Mutations in a minibinder designed against MraZ

The starting design was a helical minibinder of 71 residues, modelled with its second helix lying against the transcriptional regulator MraZ from Ideonella livida. All structures and all effects of mutations described here were computed, not measured.

Target sequence: MSIDEKGRVAVPARYRASLKEAGVADLVITKHPEGCLMIFPLPNWLPFRERIQALPAEAQGWKRMFLGFASEVSLDSAARVMVDAPLRLHAALDKGGEALLLGVGSHLELWQPVRYEAKEQALLSQPMPESIRQFSY

Starting design: MRMTRAERRADRRFLRFLRREERRTRDAEIKTALKIMILNRAFTPPPARKALRRSHRRELRALVRRLRRRR

Predicted starting complex, target first:
């Protein structure tokens, strides 16, 4: 998928259908520490925001990053959302082009593909965590 | 990464249950939780949805118990 030069990203049909079924048109986009973006449906954002706000004062820098850069957006008539410039810069999506959108449970992650590949390769080069080895599929 | 036919049926059945309950429920907190569960399913890769269903059933049970204690 792609992000255009103005920062618009189309939400794939499979996710659009679910948002419509839940009656949700508003999303929140914010920074992820790994250099991608998190895109929450508004109902999923609110519990996450509460957990961030409950962090102790020594986590103020993290609170500022998650909350201060949070951008509330709506799907337009073409099912696109606008990713503002500070968020695009954070995720190395400021020049437009290909983007990777992943569902990871409570939200979507938006990645620059080369950056994601690097992260995945680094992960695969590490010993498998015990919790993963024991995971029942 | 593929679900079995039986798992696809269980997935669709639970989604229909969530939609029905979300439409019928009058409690705002339960309604919001059901919307979140519908969306969590959508954002979860299909092979991981069975474990998610178990977690969501537990969470709904716990939420209903908590609301009854507040009343």

On the binder's second helix, I36 rested on target P43 and N44, L39 covered target S18, L19, A22 and P41, and N40 hydrogen-bonded to target N44. Binder F43 sat among target Y15, P41, G105, H107 and L108, with backbone hydrogen bonds to target V104 and G105. From the first helix, binder R19 formed a salt bridge with target E21. Each variant was made from, and compared with, the best binder so far, called the working design.

The first variant, T32M with L39I, increased predicted affinity and became the working design. Binder residue 32 had no stable target contact before or after. The β-branched I39 exchanged target P41 for V24, while binder F43 gained target L19 and I36 lost target N44. A better hydrophobic fit was plausible, but neither mutation was tested alone.

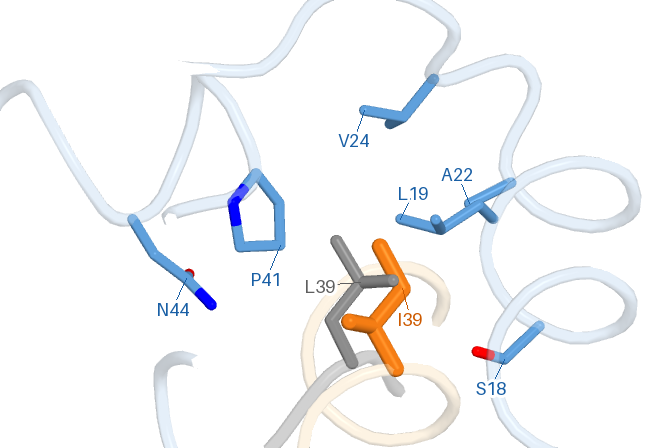
L39I beside target S18, L19, A22, V24 and P41, with the old side chain gray, the new one orange and target residues blue. Each close-up shows one of several predicted models, with close polar atoms joined by dashes; the text counts only contacts that most of the models share.

Combining I36V, I38A and A42G weakened the modelled interaction. Binder V36 added target N44, but A38 lost target E21 and I39 lost target L19 and V24, while residue 42 stayed peripheral. Reduced packing and glycine's low helix propensity may both have contributed.

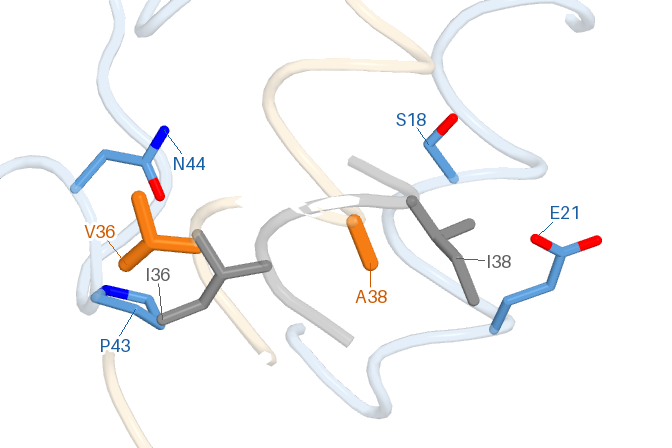
I36V and I38A with target S18, E21, P43 and N44.

With R19L, F43Y and P45L, predicted affinity fell sharply. The mutations removed the salt bridge to target E21, added a hydroxyl to the ring beside target Y15 and replaced a loop proline near target G103. No reliable binding geometry emerged to show which mattered.

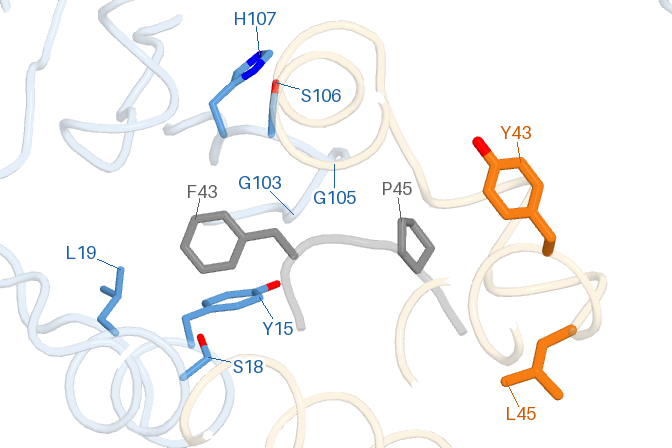
F43Y and P45L overlaid on the earlier design's pose, near target Y15, G103, G105 and H107.

K35Q alone made the modelled interaction much weaker. Binder K35 had lain against target A22, and the variant could not be placed with confidence. That modest contact did not explain so large a loss.

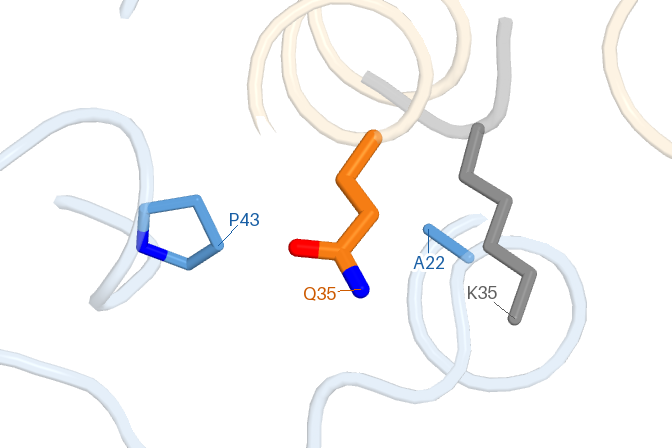
K35Q with target A22 and P43.

R19E, I38M and T44V together greatly decreased predicted affinity. Binder R19 and I38 had both contacted target E21, and T44 had grazed target G105. The new pose was uncertain, although repulsion between binder E19 and target E21 was one possible cause.

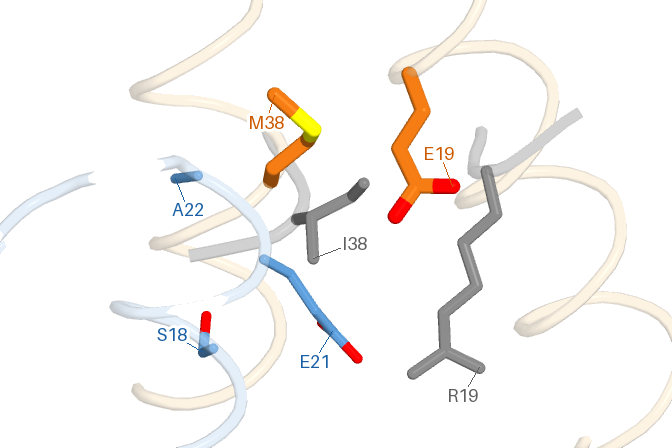
I38M and R19E near target S18, E21 and A22.

Pairing R19L with K35Q also left the modelled interaction far weaker, without a dependable pose. Both mutations removed a positive charge, one beside target E21 and the other beside target A22.

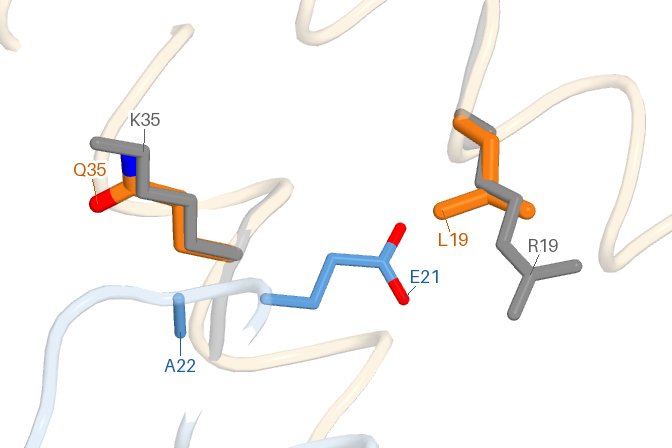
R19L and K35Q superimposed on the earlier design's pose, with target E21 and A22.

K35F with N40Y caused a large decrease in predicted affinity. Aromatic rings replaced the lysine on target A22 and the asparagine bonded to target N44. They may have been too bulky, but the complex was too uncertain to tell.

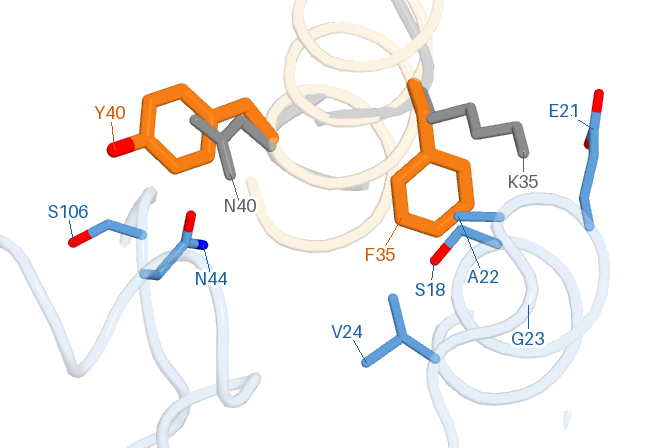
N40Y and K35F laid onto the earlier design's pose, near target A22, V24, N44 and S106.

E22L with K35Q left predicted affinity essentially unchanged, and the pair was not adopted. Binder L22 reached target A22, where the glutamate had made no lasting contact. Binder Q35 hydrogen-bonded to the backbone of target A22 and lay against A22, V24 and P43. E22L thus offset the penalty of K35Q, perhaps by adding nonpolar packing or by removing a negative charge that K35 had balanced.

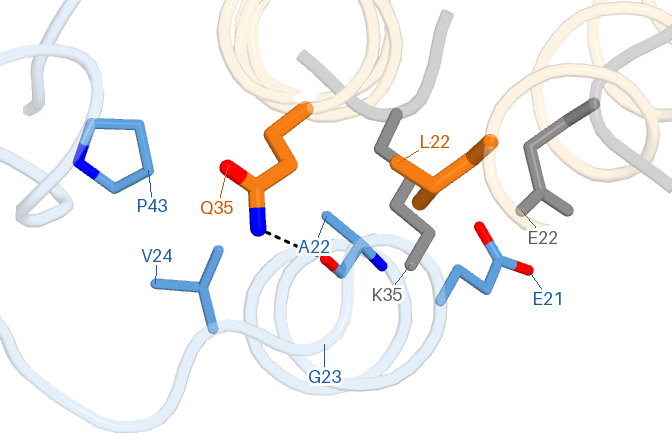
K35Q and E22L with target E21, A22, V24 and P43.

R19Q weakened the modelled interaction. The neutral glutamine only brushed target E21, suggesting that the salt bridge and packing of arginine had been lost with little in return.

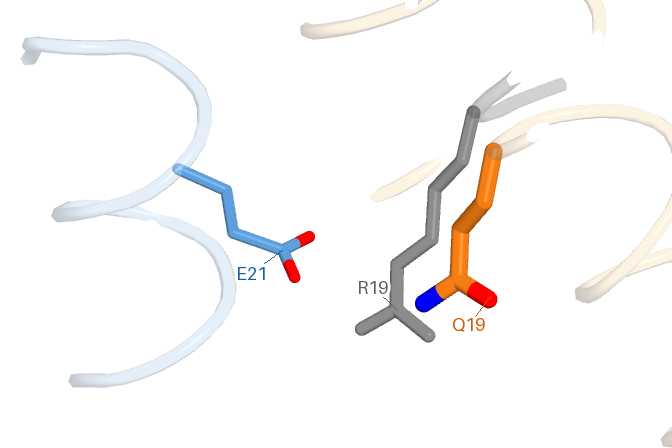
R19Q beside target E21.

R19L, E22L and K35Q together increased predicted affinity, and all three entered the working design. Binder L22 and Q35 repeated their contacts around target A22, and binder L19 leaned on target E21, presumably on its methylene groups. Since E22L with K35Q had been neutral, R19L supplied the gain in this background. The combination nevertheless depended on E22L, without which the other two mutations had fared very poorly.

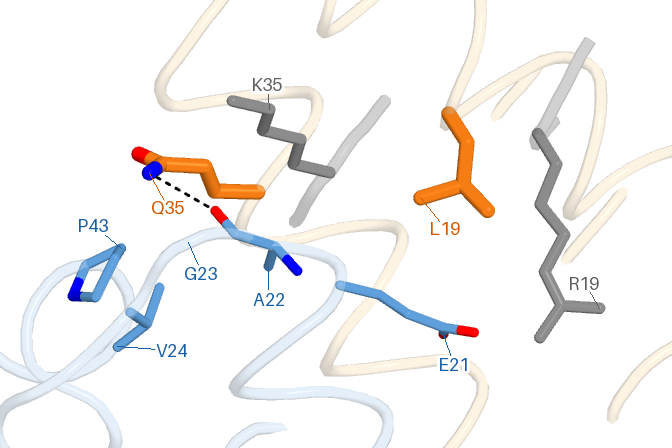
K35Q and R19L with target E21, A22, V24 and P43.

Predicted affinity decreased with F43Y and R49I. Binder Y43 kept the contacts of phenylalanine, residue 49 still had no stable target contact, and binder L15, I38 and R41 gained contacts with target E21. These contacts did not explain the loss, though burying a hydroxyl may have carried a cost.

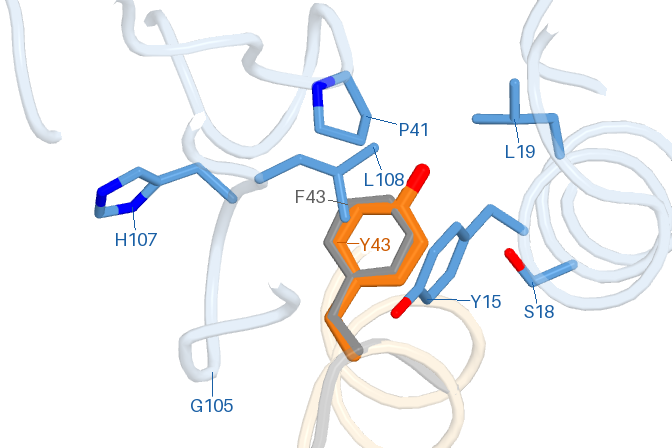
F43Y among target Y15, P41, G105, H107 and L108.

L15D with N40H gave a weaker modelled interaction. Binder H40 lay against target G105 instead of hydrogen-bonding to target N44, and D15 gave up leucine's marginal contact with target E21. The missing bond or the added negative charge near E21 could have been responsible.

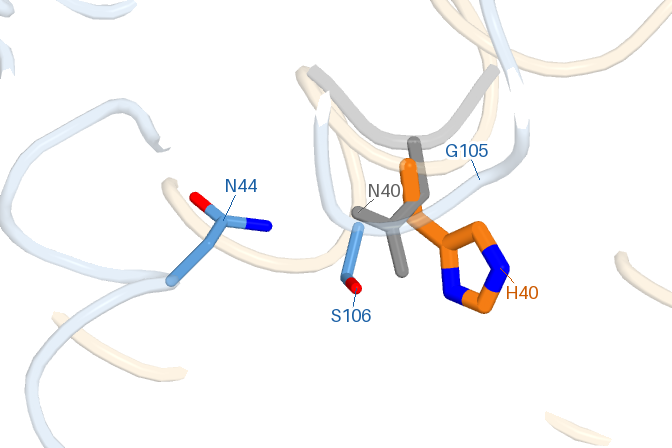
N40H with target N44, G105 and S106.

F43L on its own sharply decreased predicted affinity. Leucine picked up target S106 but lost target P41 and the backbone hydrogen bond to target V104. The larger, flat ring probably both filled this site and positioned the binder's backbone.

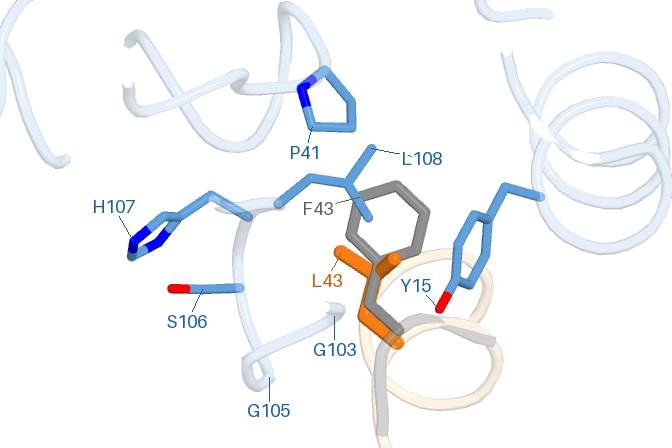
F43L among target Y15, P41, G105, S106, H107 and L108.

The reversion Q35K weakened the modelled interaction. Lysine still touched target A22 but lost the hydrogen bond to its backbone and the contacts with target V24 and P43. With leucines at binder positions 19 and 22, the earlier preference for lysine had reversed.

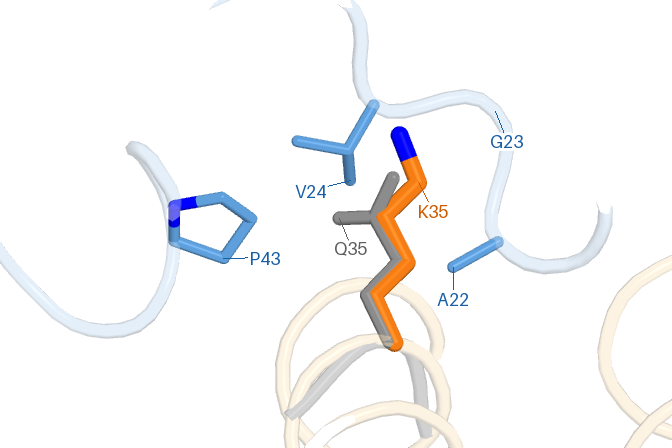
Q35K near target A22, G23, V24 and P43.

L22V, M32G and I38P produced a steep drop in predicted affinity. In the working design, binder L22 and I38 had contacted target A22, and M32 had reached target P43. The variant had no credible docked arrangement, possibly because glycine and proline destabilized the second helix.

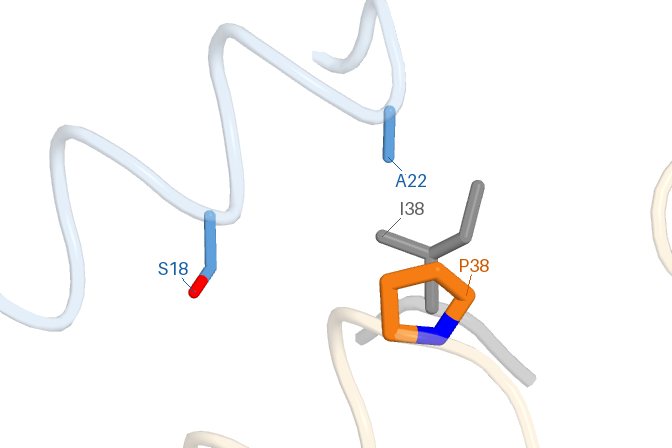
I38P beside target S18 and A22.

L19Y decreased predicted affinity. Tyrosine still rested on target E21, but binder I39 lost target A22, suggesting that the larger ring disturbed nearby packing.

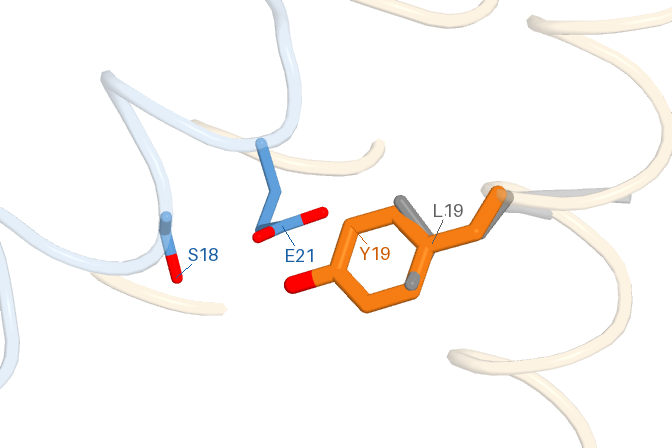
L19Y with target S18 and E21.

The modelled interaction became far weaker with L15R, Q35L and I36L, and the binder's position was unresolved. Leucine could not supply the side-chain hydrogen bond from binder residue 35 to target A22. The accompanying changes, near target E21 and against target P43 and N44, may also have mattered.

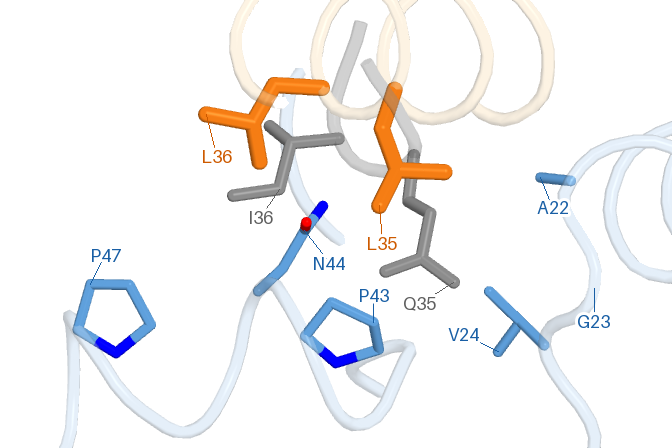
Q35L and I36L with target A22, V24, P43 and N44.

L15H strengthened the modelled interaction and was carried into the working design. Where leucine had only skimmed target E21, histidine formed a hydrogen bond to it. This plausibly gave the carboxylate a polar partner again, as binder R19 once had.

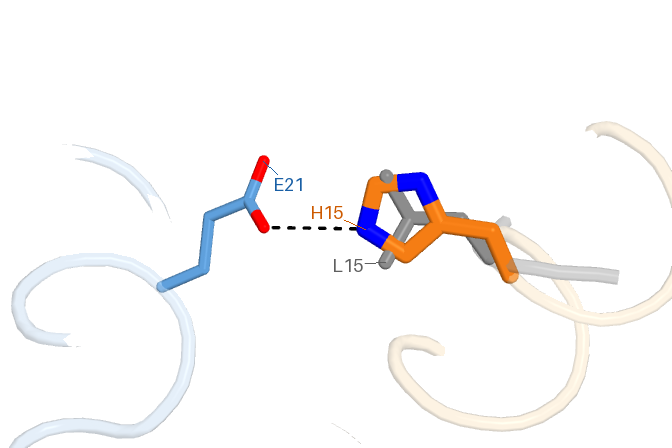
L15H beside target E21.

Q35Y greatly decreased predicted affinity, and no trustworthy pose was found. Binder Q35 had fitted against target A22, V24 and P43, where a rigid, bulky tyrosine was probably unable to reproduce its hydrogen bond to the backbone.

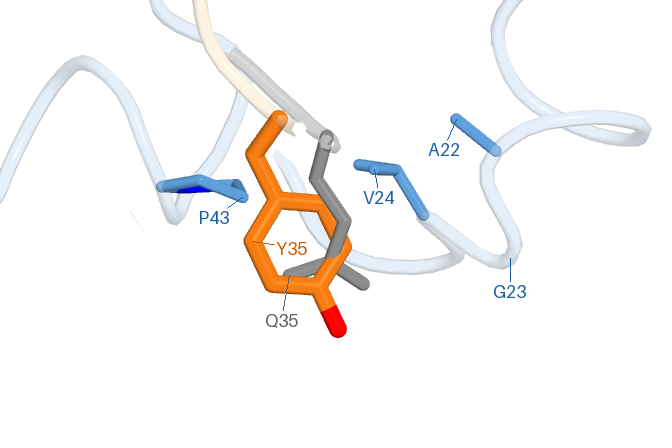
Q35Y near target A22, G23, V24 and P43.

The best design overall carried L15H, R19L, E22L, T32M, K35Q and L39I. Its interface was confidently modelled, and its predicted affinity was far higher than that of the starting design.

Final design: MRMTRAERRADRRFHRFLLRELRRTRDAEIKMALQIMIINRAFTPPPARKALRRSHRRELRALVRRLRRRR

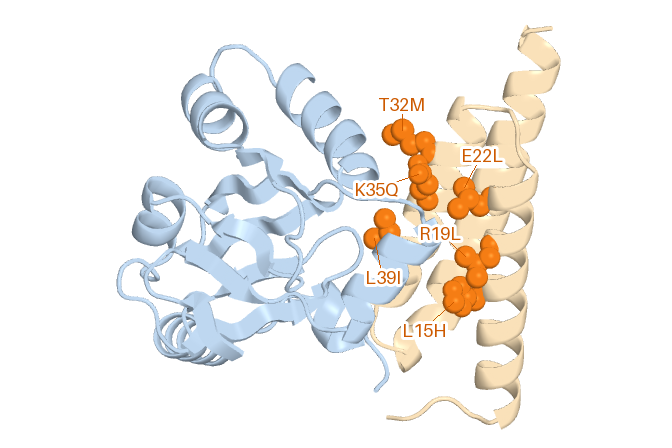
The final complex, with the target pale blue, the binder pale orange and the side chains that differ from the start as orange spheres.

Taken together, the predictions favored a largely hydrophobic second helix with a few well-placed hydrogen bonds. Phenylalanine was preferred at binder position 43, in the site lined by target Y15, P41, H107 and L108. Binder I39 covered target L19, A22, V24 and P41, I38 met target A22, M32 and I36 lay on the target helix beginning at P43, and N40 bonded to target N44, although these binder positions were only ever changed in combination. Around target A22, the predictions favored glutamine at binder position 35, provided that leucine replaced glutamate at 22. In that setting, target E21 was best served by leucine packing from binder position 19 and a histidine hydrogen bond from 15.

The predictions disfavored leucine at binder position 43, tyrosine at 19 or 35, and an isolated change of R19 or K35 to glutamine. Less directly, the combined variants argued against acidic residues near target E21, aromatic replacements for binder N40, and glycine or proline in the second helix.